The target is the twitching motility protein PilT from Candidatus Thermoplasmatota.

Target sequence: MSRMINHTSPIVGGLVKVVLDTNALLAPFSRGIWLEDELQRVLGGVEIYVPSSVLEELRRLSGGMPEARAALLLASRYRTVEVSGRGDEGVLEAASRLGAVLVTNDARLRAEARRRGIRVAFLRTMSRLEVEG

Starting binder sequence: MSEADAKLKRLFRLFADRADALYAEYARSAKTEEERKRYWRFFMRALFKVAEHIDIDELAEMSDEELERFGDEMFELFRRLLREFRRREEEEEQ

The two are predicted to dock like this:
Amino acid sequence: MSRMINHTSPIVGGLVKVVLDTNALLAPFSRGIWLEDELQRVLGGVEIYVPSSVLEELRRLSGGMPEARAALLLASRYRTVEVSGRGDEGVLEAASRLGAVLVTNDARLRAEARRRGIRVAFLRTMSRLEVEG
Amino acid sequence: MSEADAKLKRLFRLFADRADALYAEYARSAKTEEERKRYWRFFMRALFKVAEHIDIDELAEMSDEELERFGDEMFELFRRLLREFRRREEEEEQ
């Protein structure tokens, strides 16, 4: 939600859809990034989606990683998109189907997203996002 | 297995809805951007502390009644943690 809304008129226009990869959901706990605020800053109003493959990965990690359990709680605040692909392919599938910006810092995933014409939001620094594409 | 997944998803969603509402109250009370950032850090810290009590395998074996009670307990812990973090911060500022 934009914190720069300074009148009561409704916001006109669609919200930008974003898809989070696994590490994007872990980043608030490992890096302290305020992900929602950063997404608002770089993209405006957003609808945040988590692919089912990412939820499955977080569940597998959760036995040995409390950050993964926290990421599952955080993810429960967002929309889920069911995908058939696993790992990176599931994330790319979700982003392509939704016409969404992909949030990832994984260099291989960024490069593949770029090849497919998928916009990427990535951490330029420890706590600041930047959009490419 | 998919029925268990659906129950856990519903439980986490109900927790998240209540947690979001509580955070919104805190965010509305913030007078500065720095205060708003502090409340977000309390939110994330509390969320992490609640997560330390989660064992996905145990939750998957709980009955519907047990899951509901656990979810209520998780939210009450979260609520208490946020209140305590804010209280300690206010005392340190005096």
């Amino acid at each position: 939600m934009s914190r720069m809304i300074n009148h009561t008129s409704p916001i006109v226009g669609g919200l930008v859809k974003v898809v989070l990869d696994t590490n994007a959901l872990l980043a608030p706990f490992s890096r302290g990034i305020w992900l929602e605020d950063e997404l608002q800053r770089v993209l405006g109003g957003v609808e945040i989606y988590v692919p089912s493959s990412v939820l499955e990965e977080l569940r597998r990690l959760s036995g040995g990683m409390p950050e993964a359990r926290a990421a599952l709680l955080l993810a429960s605040r967002y929309r889920t998109v069911e995908v058939s692909g696993r790992g990176d392919e599931g994330v790319l599938e979700a982003a392509s189907r939704l016409g969404a910006v992909l949030v990832t810092n994984d260099a291989r995933l960024r490069a593949e997203a770029r090849r497919r014409g998928i916009r990427v939001a990535f951490l330029r620094t420890m706590s600041r996002l930047e959009v490419e594409g | 297995m998919s029925e268990a997944d659906a129950k856990l998803k519903r439980l986490f969603r109900l927790f998240a809805d209540r947690a979001d509402a509580l955070y919104a109250e805190y965010a509305r009370s913030a007078k500065t951007e720095e205060e708003r950032k502090r409340y977000w850090r309390f939110f994330m810290r509390a969320l992490f502390k609640v997560a330390e009590h989660i064992d996905i395998d145990e939750l998957a074996e709980m009955s519907d009644e047990e899951l509901e009670r656990f979810g209520d307990e998780m939210f009450e812990l979260f609520r208490r943690l946020l209140r305590e973090f804010r209280r300690r911060e206010e005392e340190e500022e005096q």

Every structure, and every gain, loss or lack of change described here, is estimated by computation rather than measured.

The starting binder is the first template, meaning the best design so far, against which a variant is judged. Swapping D to S at position 5 and E to D at position 52 gives a large predicted loss. In helix 1, the short, neutral serine gives up a salt bridge to target R59, while position 52 in helix 2 stays marginal. Binder I54 also loses its backbone hydrogen bond to target R69. These polar losses may contribute, but the swaps cannot be judged separately.

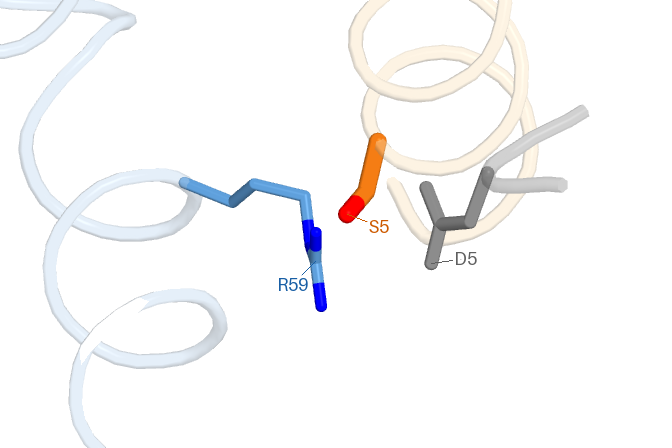
D to S at position 5 near target R59, with the old binder overlaid on the new pose, the old side chain gray, the new one orange and target residues blue. The close-ups each come from a single predicted structure, whose polar contacts are dashed; some don't hold up in repeat predictions, and the text doesn't count them.

Changing E to H at position 33 and K to R at position 37, both in helix 2, yields a better predicted binder. The glutamate sat near the like charge of target D37, whereas histidine hydrogen-bonds to that residue and rests against target W34. Arginine keeps the lysine's contact with W34. Relief of repulsion is a plausible cause, though it is not isolated. This variant becomes the template.

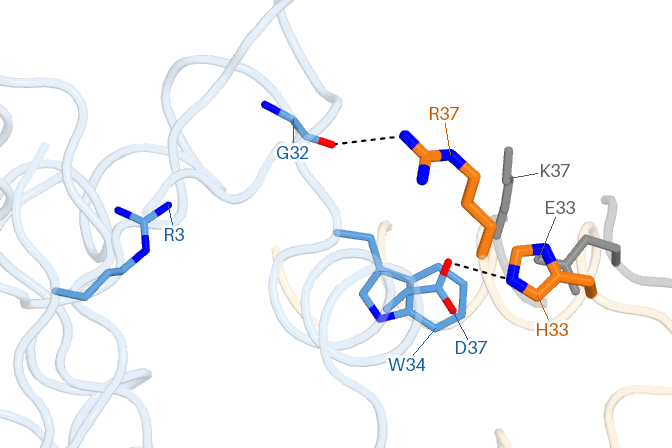
E to H at position 33 and K to R at position 37, with target W34 and D37.

With F to A at position 48 and E to L at position 52, predicted affinity is lower. The phenylalanine in helix 2 covered target P66 and E67, while alanine only grazes target F29 and A70. Leucine reaches P66, but binder V50 loses contact with target L73. The added nonpolar surface may not make up for the missing ring, and the template stays.

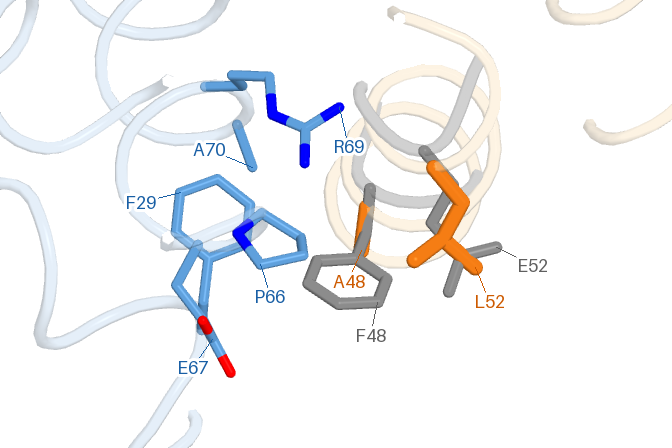
F to A at position 48 and E to L at position 52, with target F29, P66, E67, R69 and A70.

On its own, E to K at position 52 is computed to be unfavorable. Both side chains only brush target P66 and R69, and binder V50 again leaves target L73. A positive charge near an arginine could be unwelcome, although such faint contacts offer little explanation. The swap is dropped.

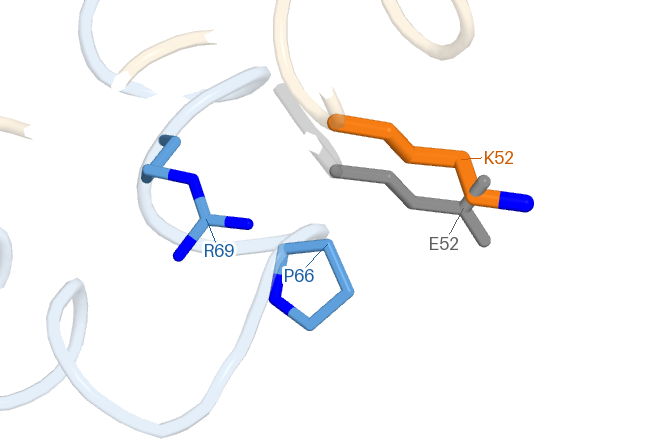
E to K at position 52, with target P66 and R69.

Predicted binding is weaker with D to E at position 5 and R to W at position 36. The longer acid touches target R59 and R60 but forms no salt bridge, and tryptophan in helix 2 meets target W34 as arginine did. Binder K9 now lies against the like-charged R59, and binder I54 loses both its hydrogen bond to target R69 and its contact with target L73. The cost may be spread across the interface, and neither swap is kept.

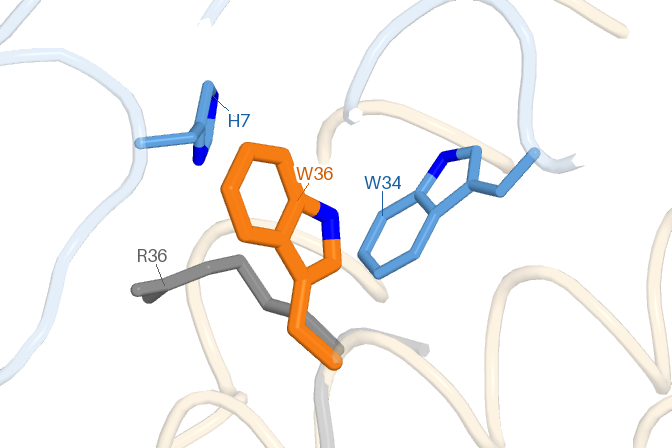
R to W at position 36 near target H7 and W34, with the old binder overlaid on the new pose.

Combining F to V at position 48 with V to K at position 50 produces a much poorer predicted binder. The complex can no longer be modelled reliably, so the new contacts are unknown. In the template, these helix 2 residues touch target P66, E67 and L73. Shrinking the ring while placing a charge beside a leucine probably disrupts this largely nonpolar fit. The template is unchanged.

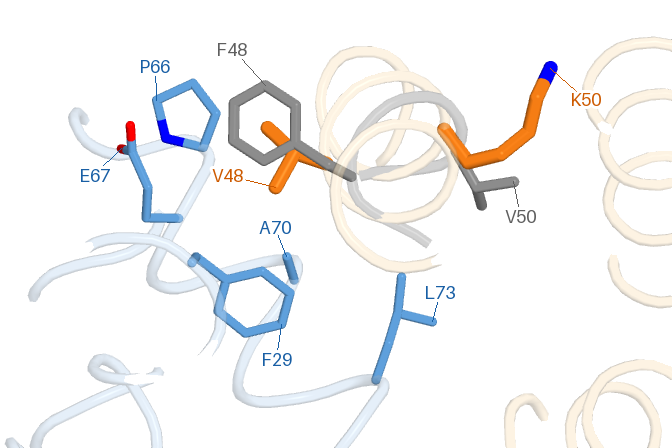
F to V at position 48 and V to K at position 50, with target F29, P66, E67, A70 and L73.

The single swap D to N at position 20, in helix 1, brings a predicted gain. Asparagine gives up the salt bridge to target R77 but stays against that residue and hydrogen-bonds to target S76, which binder A16 no longer touches. Binder W40 gains a hydrogen bond to the backbone of target I33, and binder M44 reaches target P28. The amide, which can donate as well as accept hydrogen bonds, seems to allow a better overall fit. This is the new template.

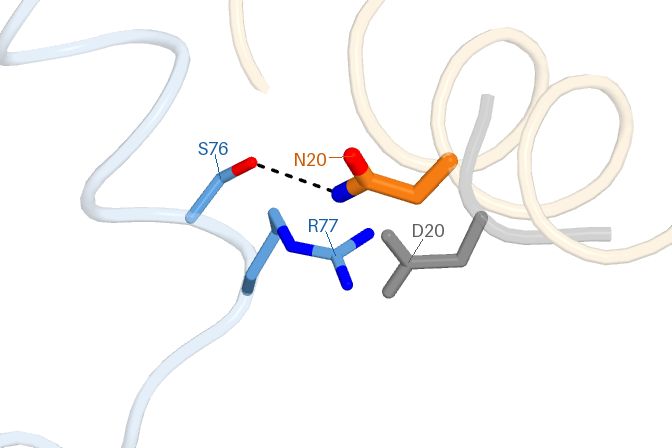
D to N at position 20, with target S76 and R77.

Swapping F to V at position 12 and R to A at position 69 is computed to be favorable. In helix 1, the ring lay against target S76, whereas valine only skims target L72, L73 and S76. Binder L8 now reaches L72 and binder I56 reaches target G63, although binder D5 loses its salt bridge to target R59. Binder position 69, in helix 4, makes no lasting contact in either form. The smaller residue at 12 may let its neighbors settle closer, but credit belongs to the pair, and both enter the template.

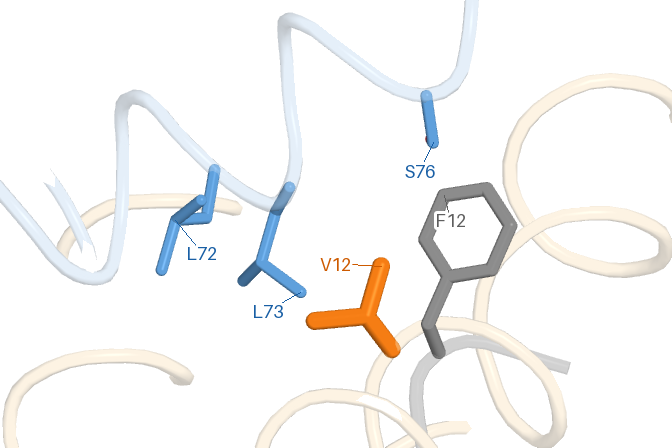
F to V at position 12, with target L72, L73 and S76.

A large predicted loss follows V to F at position 12 together with F to L at position 43. The restored ring presses against target L72, L73 and S76, and leucine in helix 2 keeps the contact with target R77. However, binder L8 and I56 lose their recent contacts, and binder N20 loses its hydrogen bond to S76. This fits the idea that bulk at 12 props the surfaces apart, though the leucine may share the blame. Both swaps are discarded.

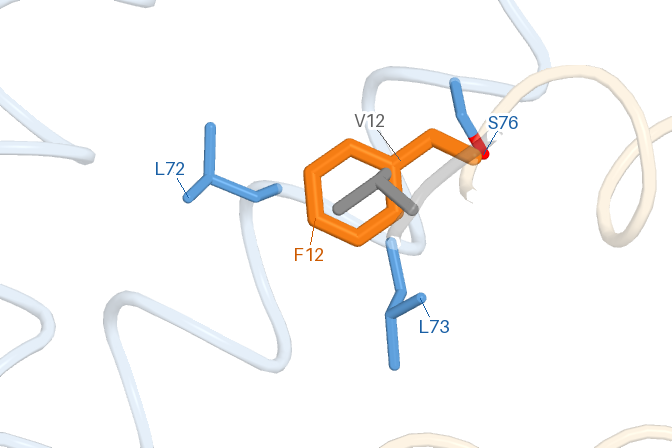
V to F at position 12, with target L72, L73 and S76.

Predicted affinity is about the same with R to K at position 37 and I to V at position 56. Lysine still lies against target W34, and valine in helix 3 keeps target S62 and G63 while losing target R69. These conservative swaps appear tolerated but are not carried forward.

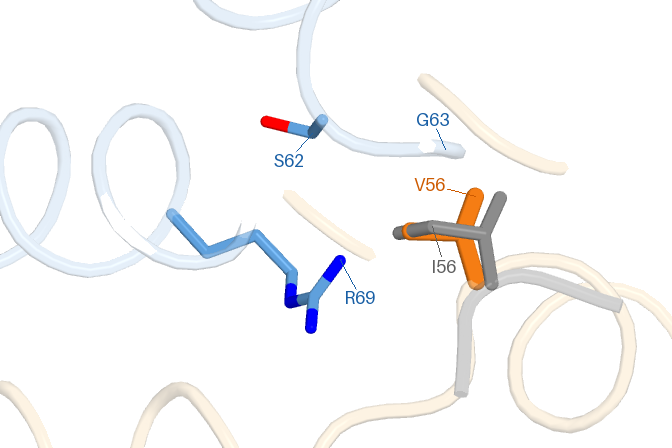
I to V at position 56, with target S62, G63 and R69.

Changing M to V at position 44, in helix 2, is computed to be neutral. Valine holds target P28 and F29 but falls short of target L74. Binder W40 and F43 now touch L74, which may compensate. The template keeps methionine.

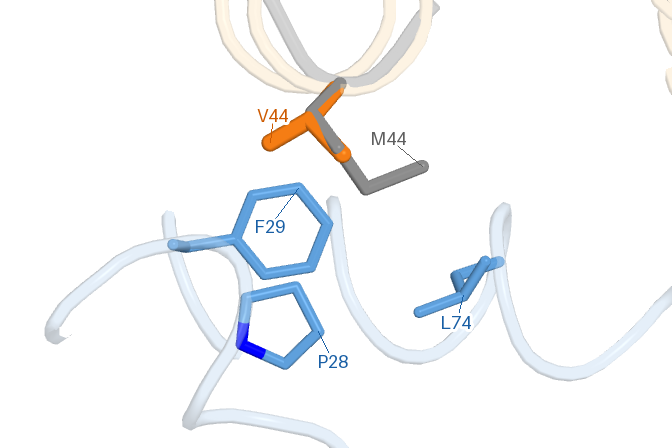
M to V at position 44, with target P28, F29 and L74.

With F to Y at position 15, in helix 1, predicted binding hardly changes. Either ring lies against target L73, suggesting that the hydroxyl matters little. Binder N20 gains a hydrogen bond to the backbone of target S76 without evident benefit, and the template stands.

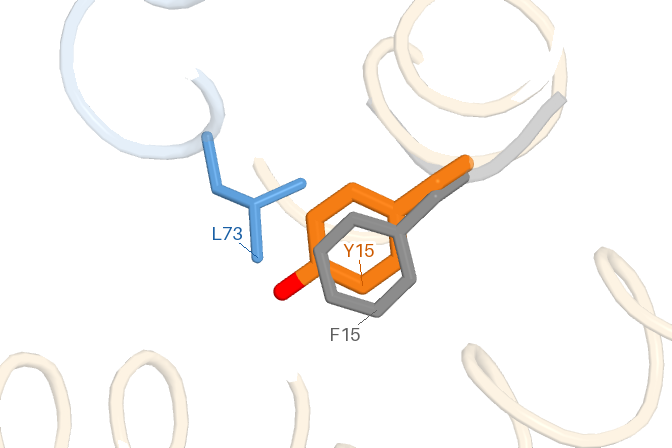
F to Y at position 15, with target L73.

The variant with R to Y at position 36 and A to Q at position 51 shows no clear predicted gain or loss. Tyrosine meets target D37 instead of W34, and binder H33 shifts likewise. Glutamine in helix 2 preserves alanine's contacts with target R69 and A70, adding a hydrogen bond to R69 and contact with target P66. Binder I54 loses its own bond to R69, so the changes may cancel. Neither swap is adopted.

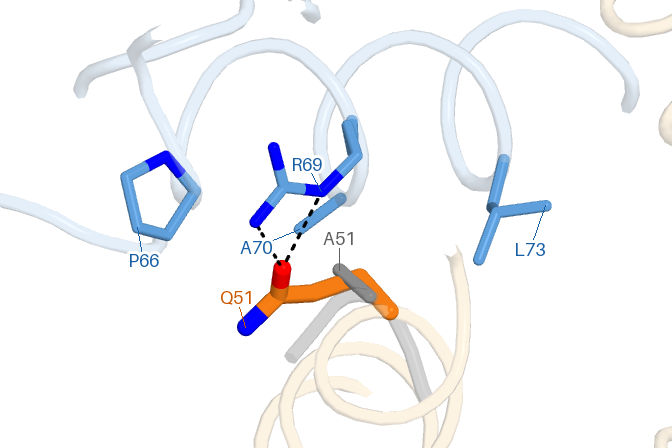
A to Q at position 51, with target P66, R69, A70 and L73.

Swapping K to S at position 9 and H to N at position 33 leaves predicted affinity essentially level. Position 9, in helix 1, remains at the fringe of target R59. Asparagine keeps the contact with target W34 but not the hydrogen bond to target D37. This hints that avoiding a negative charge at 33 matters more than the bond itself. The template is retained.

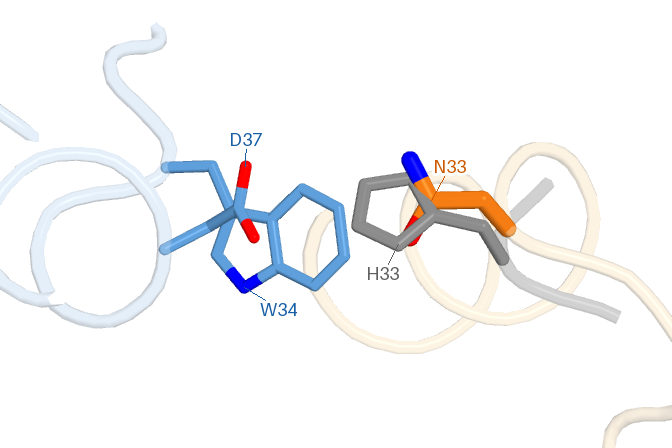
H to N at position 33, with target W34 and D37.

Pairing R to Y at position 36 with F to R at position 43 gives a comparable predicted binder. Tyrosine again moves from target W34 to D37, and arginine replaces the ring's contact with target R77 by a nearby like charge. Binder R37 gains a backbone hydrogen bond to W34, but the contacts do not clearly explain why the repulsion is tolerated. The swaps are set aside.

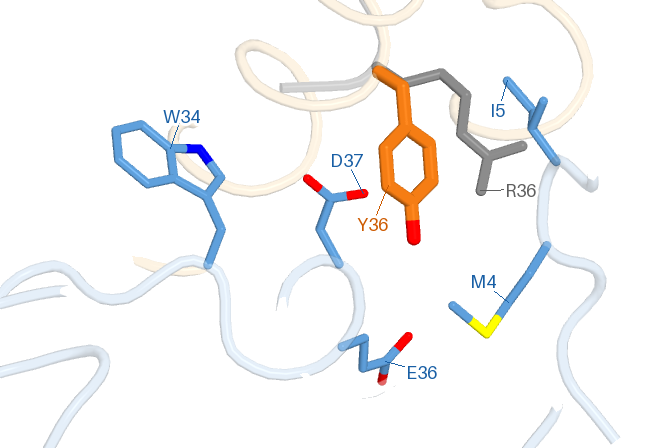
R to Y at position 36, with target W34, E36 and D37.

In the loop after helix 2, I to V at position 54 makes little difference to predicted binding. Valine keeps both the contact and the backbone hydrogen bond with target R69, so the extra carbon seems dispensable. Isoleucine stays in the template.

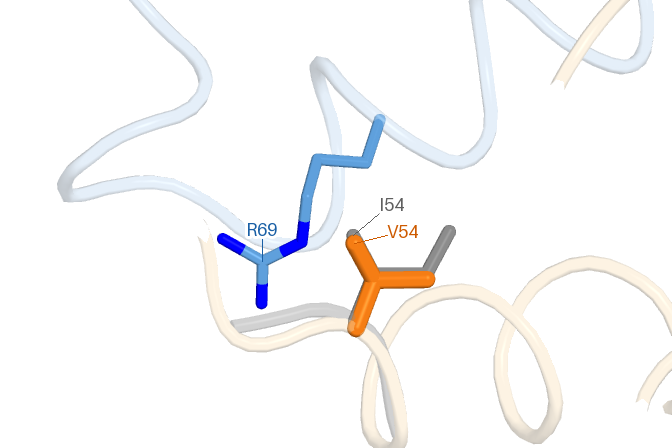
I to V at position 54, with target R69.

The combination of A to G at position 51 and E to R at position 68 is computed to be about neutral. Glycine loses alanine's close fit against target R69 and A70 but keeps the backbone hydrogen bond to R69, which needs no side chain. Position 68, in helix 4, has no persistent target contact either way. The template is unchanged.

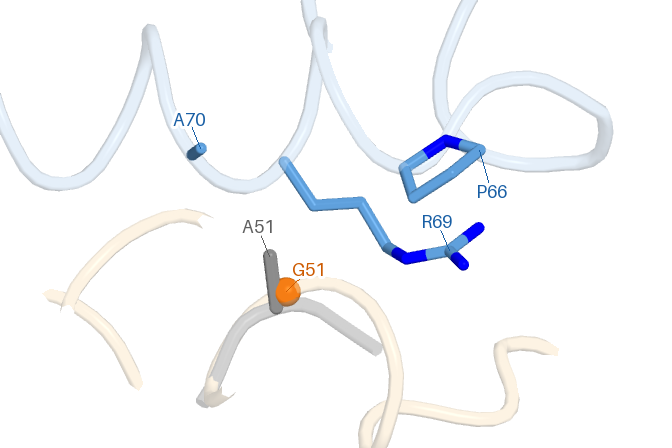
A to G at position 51, with target P66, R69 and A70.

The best design is therefore the template carrying V12, N20, H33, R37 and A69. It is a far better predicted binder than the start, and its interface is modelled with confidence.

Final binder sequence: MSEADAKLKRLVRLFADRANALYAEYARSAKTHEERRRYWRFFMRALFKVAEHIDIDELAEMSDEELEAFGDEMFELFRRLLREFRRREEEEEQ

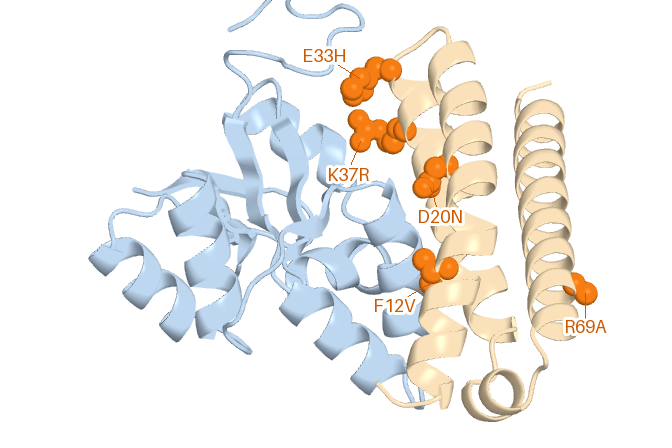
The final complex, with the target pale blue, the binder pale orange and side chains that differ from the start as orange spheres.

The predictions favor a nonpolar core in which binder F15, W40, M44, L47 and V50 cover target P28, F29, L73 and L74, with a large ring at 48 against target P66 and E67. Around it, they favor a small side chain at binder position 12, an amide at 20 beside target S76 and R77, and a non-acidic polar residue at 33 beside target W34 and D37. Binder positions 51 and 54 hold target R69 through backbone hydrogen bonds and accept some side-chain variation, as do positions 15, 37, 44 and 56.

The clearest swap to avoid is lysine at 52. On the evidence of paired swaps, the predictions also disfavor replacing D5, shrinking F48, placing a charge at 50 and restoring bulk at 12.